Tuning a minibinder against an Acetomicrobium DUF4351 protein

The target is a DUF4351 domain-containing protein from Acetomicrobium, or possibly one domain of it. Its site combines an exposed strand near the N-terminus with a largely hydrophobic patch on neighbouring helices. All structures here are models, and every effect on binding comes from a calculation rather than an experiment.

Target sequence: MPEFKYALIDLSLFSDEEIRQKAKGNAFLAASLELMKYVPRQDASSIMGVTDIILLPERDKLTLFWYMIYALDVEEETVWEIVKKLGGEEVMPSLAEKLIKRGKMEGKQTTLIKQLRRKFGLTHWEKEKIRSINDEAKLDAAAEAILDAESKSEVLKMLD

Starting binder, 63 residues: SRRRRFLRELAAEAIEALREVDPELRDFEIFIIVVGDEFEYVFGADGDEELSERMLEYLRRRR

Computed backbone of the complex, before any changes:
């Protein structure tokens, strides 16, 4: 038994109304909890009901829609339908820009992984390290370093 | 995983907001349980993975 005071929010046990009650009028909190409940289940129907997003300022909408887009494994058309349903049309250009930047980053990561694997070999852990790098300058430096590198560690240190 | 990292970040923001809306929770360790199709995560305890794992283990025994 835990010997400390704790509050347990098991999202699988709460209805939408109960979540809204716990949020006590904070729409960002209500929407965040509902997305944490439904996105991991890939439940697009329930996500379309997260109407607390509609009333949020654009910055908060961007935060929640970005989380949804990043974590939801559905076709792009479905993602945009959900965004439109939840009042996100005004932030769609900003979301599209984020998707383009993500694609550029993922492409650089993939290329570096292929090059390192071919030249030196690559462990699963080293692959995951590269996948976690969101710094374009570091990825570019590693890509240049591999040309002259005599060891894998010389390249990977550019990512530190 | 990608989903776990984003859930952890969102959960941290949600925990901060919970403490702001309910002062009675300020003395409590807050845990958020997220259940997907093939996973169950517990977020809370400010990065104390051992405590989070013990809480998850405790919850599984009750189910």
């Amino acid at each position: 038994m835990p010997e400390f005071k704790y509050a347990l929010i098991d999202l699988s046990l709460f209805s939408d109304e109960e979540i809204r009650q716990k949020a006590k009028g904070n729409a960002f909190l209500a929407a965040s909890l509902e997305l944490m409940k439904y996105v991991p289940r890939q439940d697009a129907s329930s996500i379309m009901g997260v109407t607390d997003i509609i009333l949020l300022p654009e910055r908060d909408k961007l935060t929640l829609f970005w989380y949804m887009i990043y974590a939801l494994d559905v076709e792009e058309e479905t993602v945009w339908e959900i965004v439109k349903k939840l009042g996100g049309e005004e932030v769609m250009p900003s979301l599209a820009e984020k998707l383009i930047k993500r694609g550029k980053m993922e492409g650089k990561q993939t290329t570096l992984i292929k090059q390192l694997r071919r030249k030196f070999g690559l462990t699963h852990w080293e692959k995951e390290k590269i996948r976690s790098i969101n710094d374009e300058a570091k990825l570019d430096a590693a890509a240049e370093a591999i040309l002259d590198a005599e060891s894998k560690s010389e390249v990977l240190k550019m990512l530190d | 995983s990608r989903r776990r990292r984003f859930l952890r970040e969102l959960a941290a923001e949600a925990i901060e907001a919970l403490r702001e809306v309910d002062p009675e929770l300020r003395d409590f360790e807050i845990f958020i349980i997220v259940v997907g199709d093939e996973f169950e995560y517990v977020f809370g305890a400010d990065g104390d993975e051992e405590l989070s794992e013990r809480m998850l283990e405790y919850l599984r025994r009750r189910r």

Initially, the binder's first strand pairs with target residues K5 to L11. Its first helix lays F6, L7 and L10 across the patch formed by target M36, Y67 and Y70, while its second helix covers the target's N-terminus. Each candidate mutates the parent, meaning the best binder so far.

1. R2K changes the start of the binder's first helix, where arginine rests on target Y70, near the like-charged target R102. It would seem from the prediction that affinity stays about where it was. Lysine still rests on Y70, and binder R5 gains a hydrogen bond to that tyrosine. Swapping one long, positive side chain for another probably changes too little to matter.

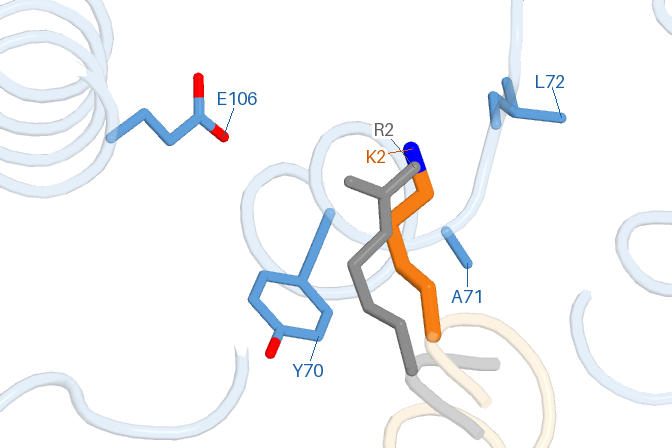
R2K beside target Y70, A71, L72 and E106, with the old side chain gray, the new one orange and target residues blue. Dashes in these pictures mark polar contacts in a single prediction; the description keeps to bonds found in a majority of the models.

2. F31E/Y58F alters two binder aromatics: strand residue F31 lies against target F4, Y6 and L8, and Y58 in the second helix against target M1 and P2. This binder is predicted to underperform the parent. E31 keeps the backbone pairing and hydrogen-bonds to target Y6 but loses F4, while F58 has no stable contact. A charge may suit this greasy surface poorly, though either mutation could be responsible.

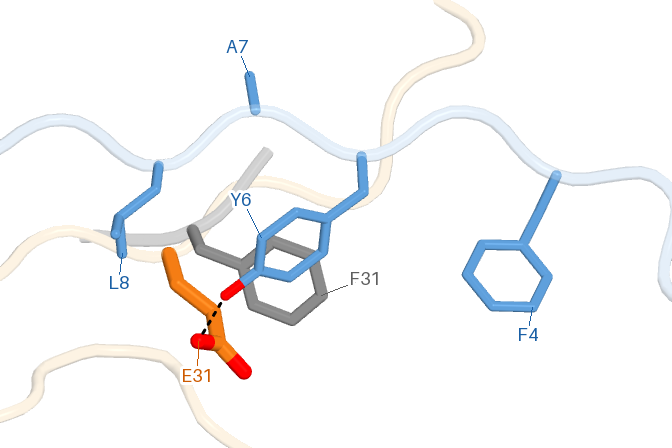
F31E with target F4, Y6, A7 and L8.

3. L7Y/D37Y replaces a first-helix leucine touching target M36, P40 and Y67, and a loop aspartate that only grazes target P40 and R41. The calculation finds essentially no change in affinity. Binder Y7 just brushes target A71, and Y37 makes no lasting contact. New packing by binder V34 on target K37 and binder Y41 on target P40 may compensate.

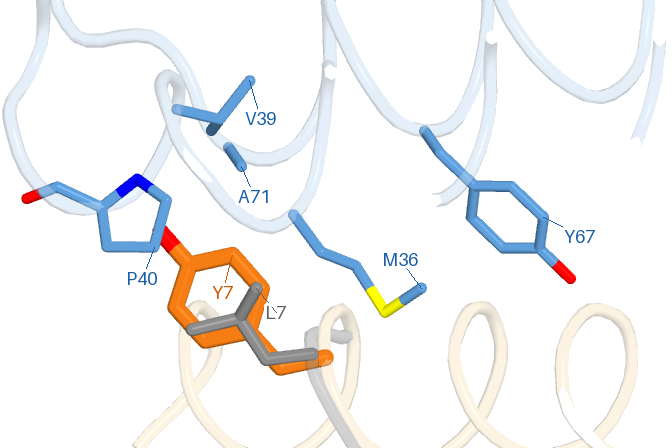
L7Y among target M36, V39, P40, Y67 and A71.

4. V21Y enlarges a valine late in the first helix that nestles against target N26 and L29. In the model, this variant performs worse than the parent. Tyrosine keeps N26 but loses L29, suggesting that a compact side chain fits this corner better than a ring.

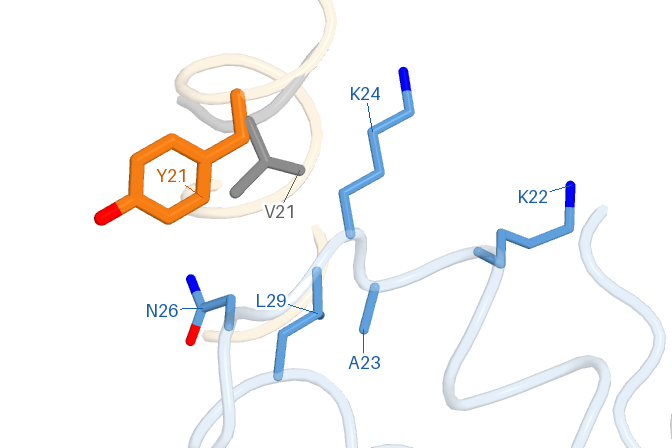
V21Y near target K22, A23, K24, N26 and L29.

5. V34T adds a hydroxyl at a strand position where valine touches target P40. It would seem that the mutation leaves predicted affinity higher. Threonine hydrogen-bonds to the backbone of target M36, and binder R3 now reaches target Q42. The likely benefit is a polar bond gained with almost no change in size or branching. This candidate becomes the parent.

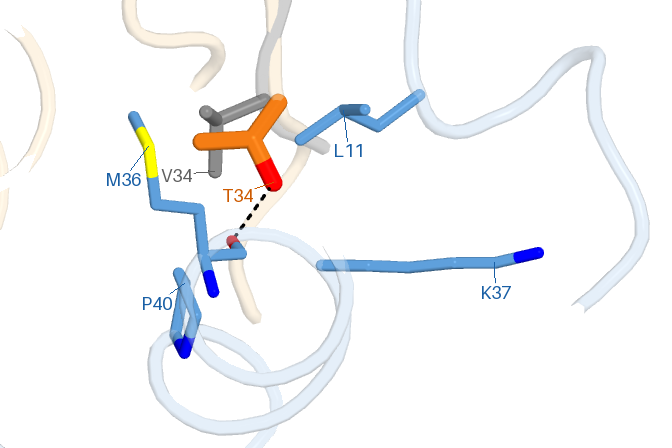
V34T with target L11, M36, K37 and P40.

6. R5H/E29D shortens two binder residues. R5 leans on target Y70, while E29, on the first strand, touches target F4 and Y6 and pairs its backbone with target K5 and A7. The resulting binder is expected to bind less well than the parent. The pose shifts, H5 has no stable contact, and D29 loses Y6 and the A7 pairing. Either shortening could be the cause.

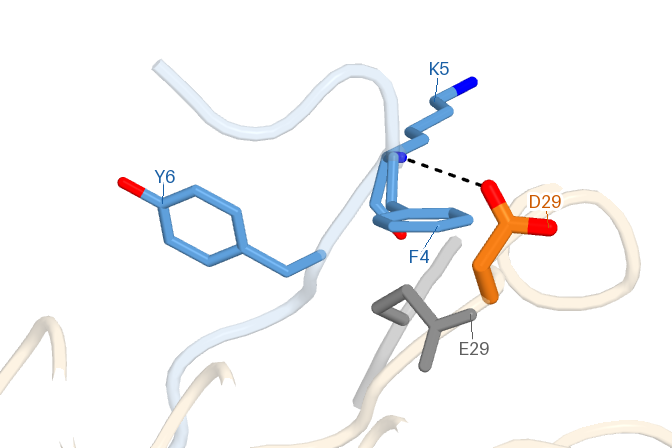
E29D beside target F4, K5 and Y6.

7. I33V/L51E trims a strand isoleucine that touches target L8 and D10, and charges a second-helix leucine that touches target F4. Computed affinity is about unchanged. Binder V33 keeps both contacts and the backbone bonds to target I9 and L11, so the extra methyl group looks dispensable. E51 lets go of F4 at no evident net cost. The parent stays.

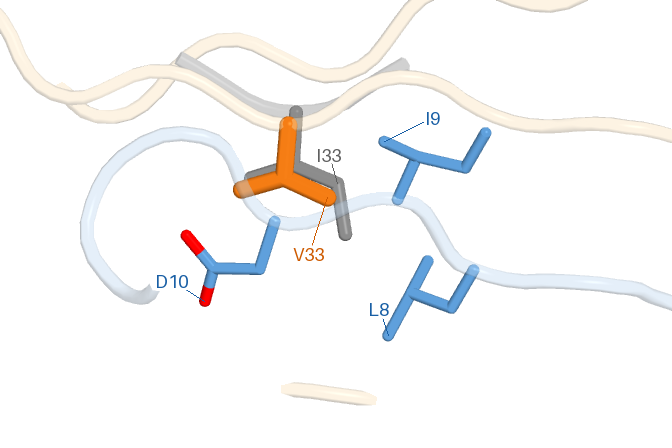
I33V against target L8, I9 and D10.

8. R54L replaces a second-helix arginine that has no consistent contact with the target. The variant is predicted to perform worse than the parent. Leucine makes no consistent contact either, so the contacts leave this result unexplained.

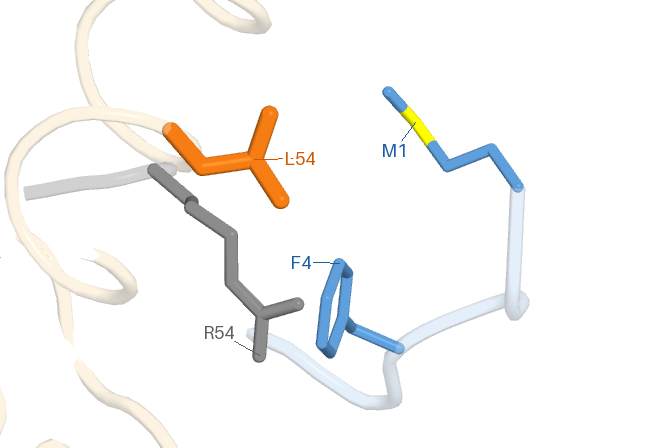
R54L near target M1 and F4, with the old binder overlaid on the new pose.

9. V21F/T34L enlarges binder V21, which touches target N26 and L29, and binder T34, which bonds to the target M36 backbone. Modelled affinity ends up far lower. F21 trades its partners for target K24. L34 touches target L11, S12, K37 and P40 but has no hydroxyl for the hydrogen bond. Candidates 4 and 5 make both mutations suspect, and the added hydrophobic contact evidently does not make up for them.

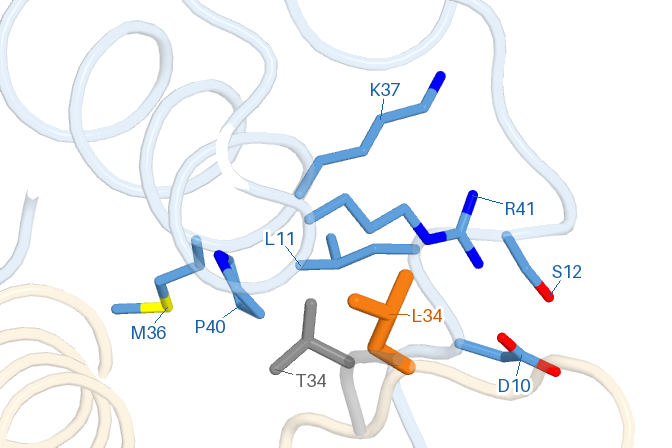
T34L among target D10, L11, S12, M36, K37, P40 and R41.

10. R3L/F28W changes a first-helix arginine touching target Q42 and a loop phenylalanine lying along target K5, Y6 and A7. This binder falls far below the parent in predicted binding. L3 touches target A71 instead, W28 loses target K5, and binder D22 loses its salt bridge to target K24. The larger ring may disturb the approach to the strand, but its effect cannot be separated from losing the arginine.

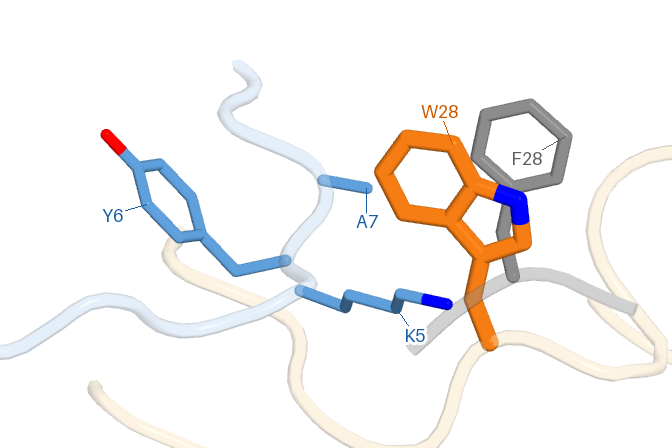
F28W alongside target K5, Y6 and A7.

11. R2E/E13K reverses two charges on the first helix. Binder R2 rests on target Y70 near the positive target R102, and binder E13 touches target F28. The computed result is a gain in affinity. E2 hydrogen-bonds to Y70 and forms salt bridges with target K98 and K101. K13 keeps F28 and hydrogen-bonds to target T63, while binder R3 gains a salt bridge to target E128. An acid facing a basic patch is a plausible explanation, especially as R2K made little difference, but neither reversal is tested alone. Both join V34T in the new parent.

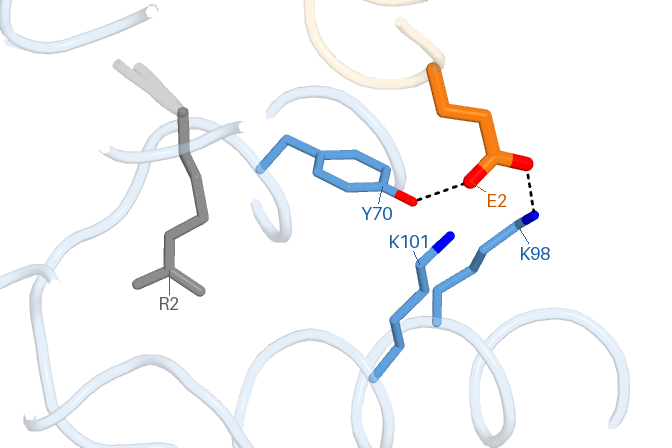
R2E with target Y70, K98 and K101, the old binder overlaid on the new pose.

12. L51E comes on its own, at a second-helix leucine with no stable target contact in this parent. The variant is predicted to perform worse. Glutamate finds no partner either, and the salt bridges from binder E2 to target K98 and binder R3 to target E128 disappear. Any effect is presumably indirect, and it seems to depend on context, since candidate 7 tolerates this mutation alongside I33V.

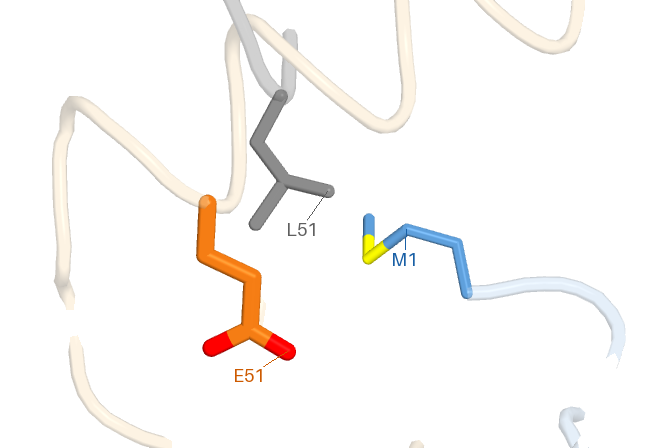
L51E near target M1.

13. E29L/R54D replaces the strand glutamate that touches target F4 and Y6 and pairs with target K5 and A7, along with the non-contacting binder R54. Predicted affinity comes out lower. The pose shifts, L29 merely touches A7 without backbone pairing, and D54 meets target P2. A frayed strand pairing could explain this, although replacing R54 alone is also unfavorable in candidate 8.

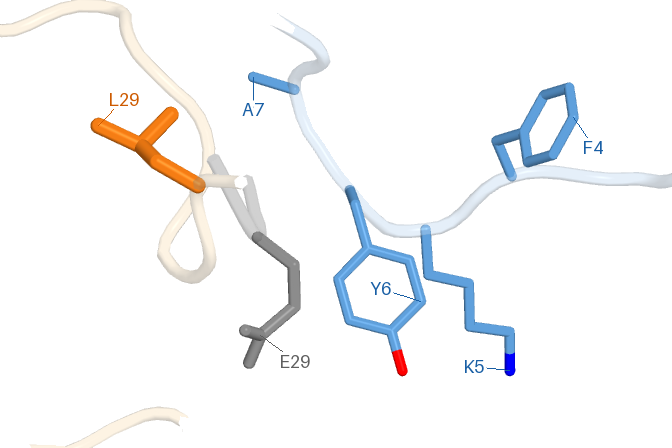
E29L beside target F4, K5, Y6 and A7.

14. V35I lengthens a strand valine that only skims target S12 and R41. This binder is expected to underperform the parent. I35 gains a backbone hydrogen bond to R41, and binder E2 pairs with target R102, but E2 loses its bonds to target Y70 and K98, and binder R3 its bridge to target E128. The local gain may come at the expense of the helix's placement.

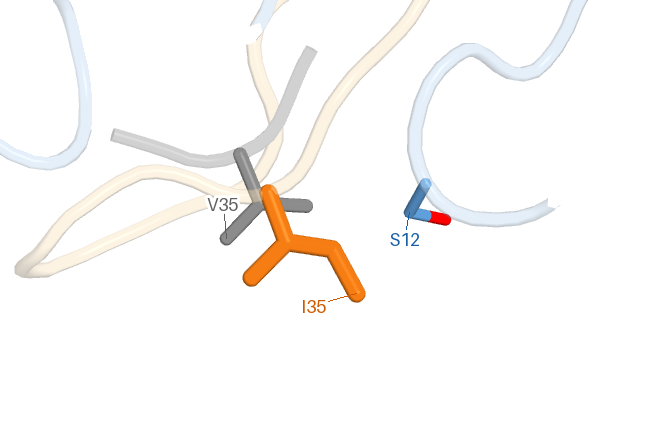
V35I next to target S12.

15. F39M/R62N changes a loop phenylalanine that in this parent sits against target R117, L122, T123, H124 and K127, and an arginine that grazes target L8. The calculation shows a loss in affinity. Neither new residue holds a stable contact. Losing the well-surrounded ring is the likelier cause, though it is not isolated.

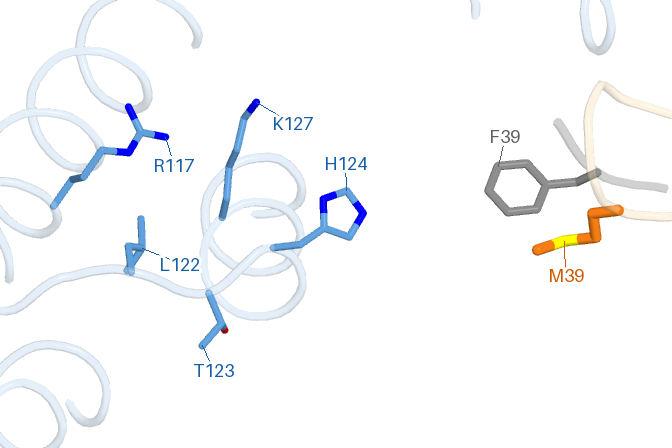
F39M with target R117, L122, T123, H124 and K127.

16. D37E/Y41M alters binder D37, which touches target R41 and bonds to the target P40 backbone, and second-strand Y41, which touches target P40 and H124 and hydrogen-bonds to target K127. The variant performs worse than the parent in the model. E37 keeps only the backbone bond, and M41 only P40. Methionine lacks both the ring and the hydroxyl, which may account for part of the drop.

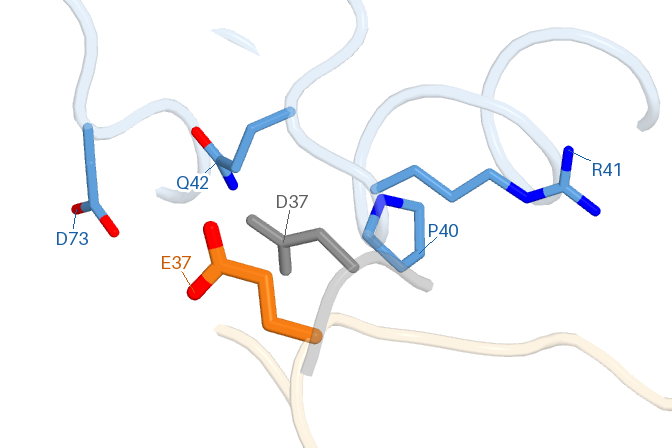
D37E near target P40, R41, Q42 and D73.

17. R3Y/F39I replaces binder R3, which bonds to the target Y70 backbone and forms a salt bridge with target E128, and binder F39, with its contacts from target R117 to K127. It would seem that the pair leaves predicted affinity far lower. The pose shifts, Y3 settles on target Y67 and A71, and I39 has no stable contact. Giving up two anchors on the target's C-terminal region together probably explains the size of the loss.

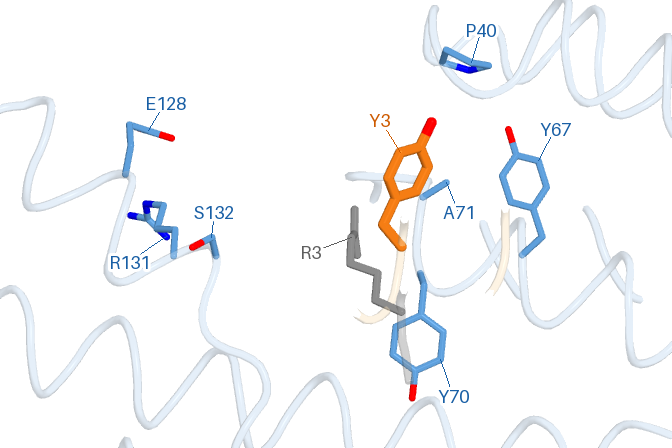
R3Y among target P40, Y67, Y70, A71, E128, R131 and S132.

18. E29R reverses the charge of the strand residue touching target F4 and Y6 and paired with target K5 and A7. This binder is predicted to bind less well than the parent. Arginine keeps the pairing but loses Y6, and the binder's salt bridges to target K98 and E128 go too. All three substitutes at position 29 lose Y6, hinting that this contact matters, though only this one is tested alone.

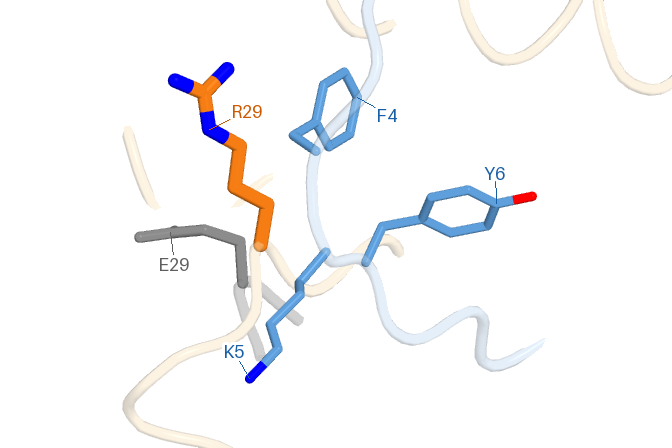
E29R beside target F4, K5 and Y6.

The best design is candidate 11, carrying R2E/E13K/V34T, and its predicted binding is far better than that of the start, with a confidently modelled interface.

Final binder: SERRRFLRELAAKAIEALREVDPELRDFEIFIITVGDEFEYVFGADGDEELSERMLEYLRRRR

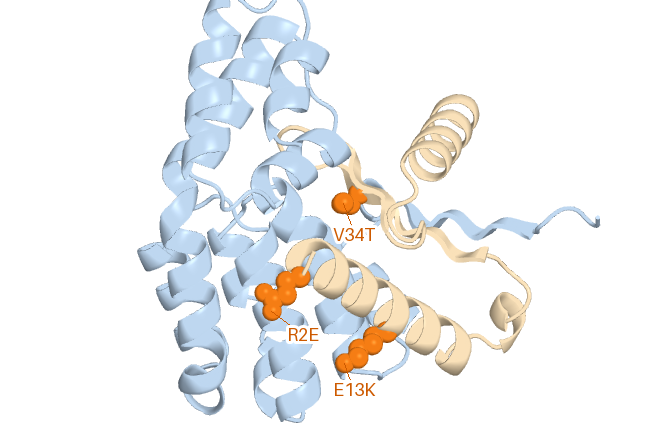
The final complex, with the target pale blue, the binder pale orange and side chains that differ from the start as orange spheres.

The predictions favor a binder strand that pairs with target K5 to L11, with glutamate at binder position 29, phenylalanine at 28 and 31, and isoleucine or valine at 33. The clearest single-mutation lesson is threonine at 34, small and able to bond to the target M36 backbone.

On the first helix, the favored design keeps hydrophobic F6 and L10 against the patch around target M36, W66, Y67 and Y70. It has an acid at 2 facing target K98 and K101, arginine at 3 for target E128, and lysine at 13 reaching target T63. Binder aromatics F39 and Y41 cover the region around target H124 and K127. Support for most of these choices comes from modelled contacts or paired mutations, so their individual worth is uncertain.

The models argue against rings at binder position 21, extra bulk at 34 or 35, and changes that loosen the strand pairing. They also caution against treating binder L51 and R54 as free positions, since changing either alone lowers predicted binding even when it has no stable contact with the target.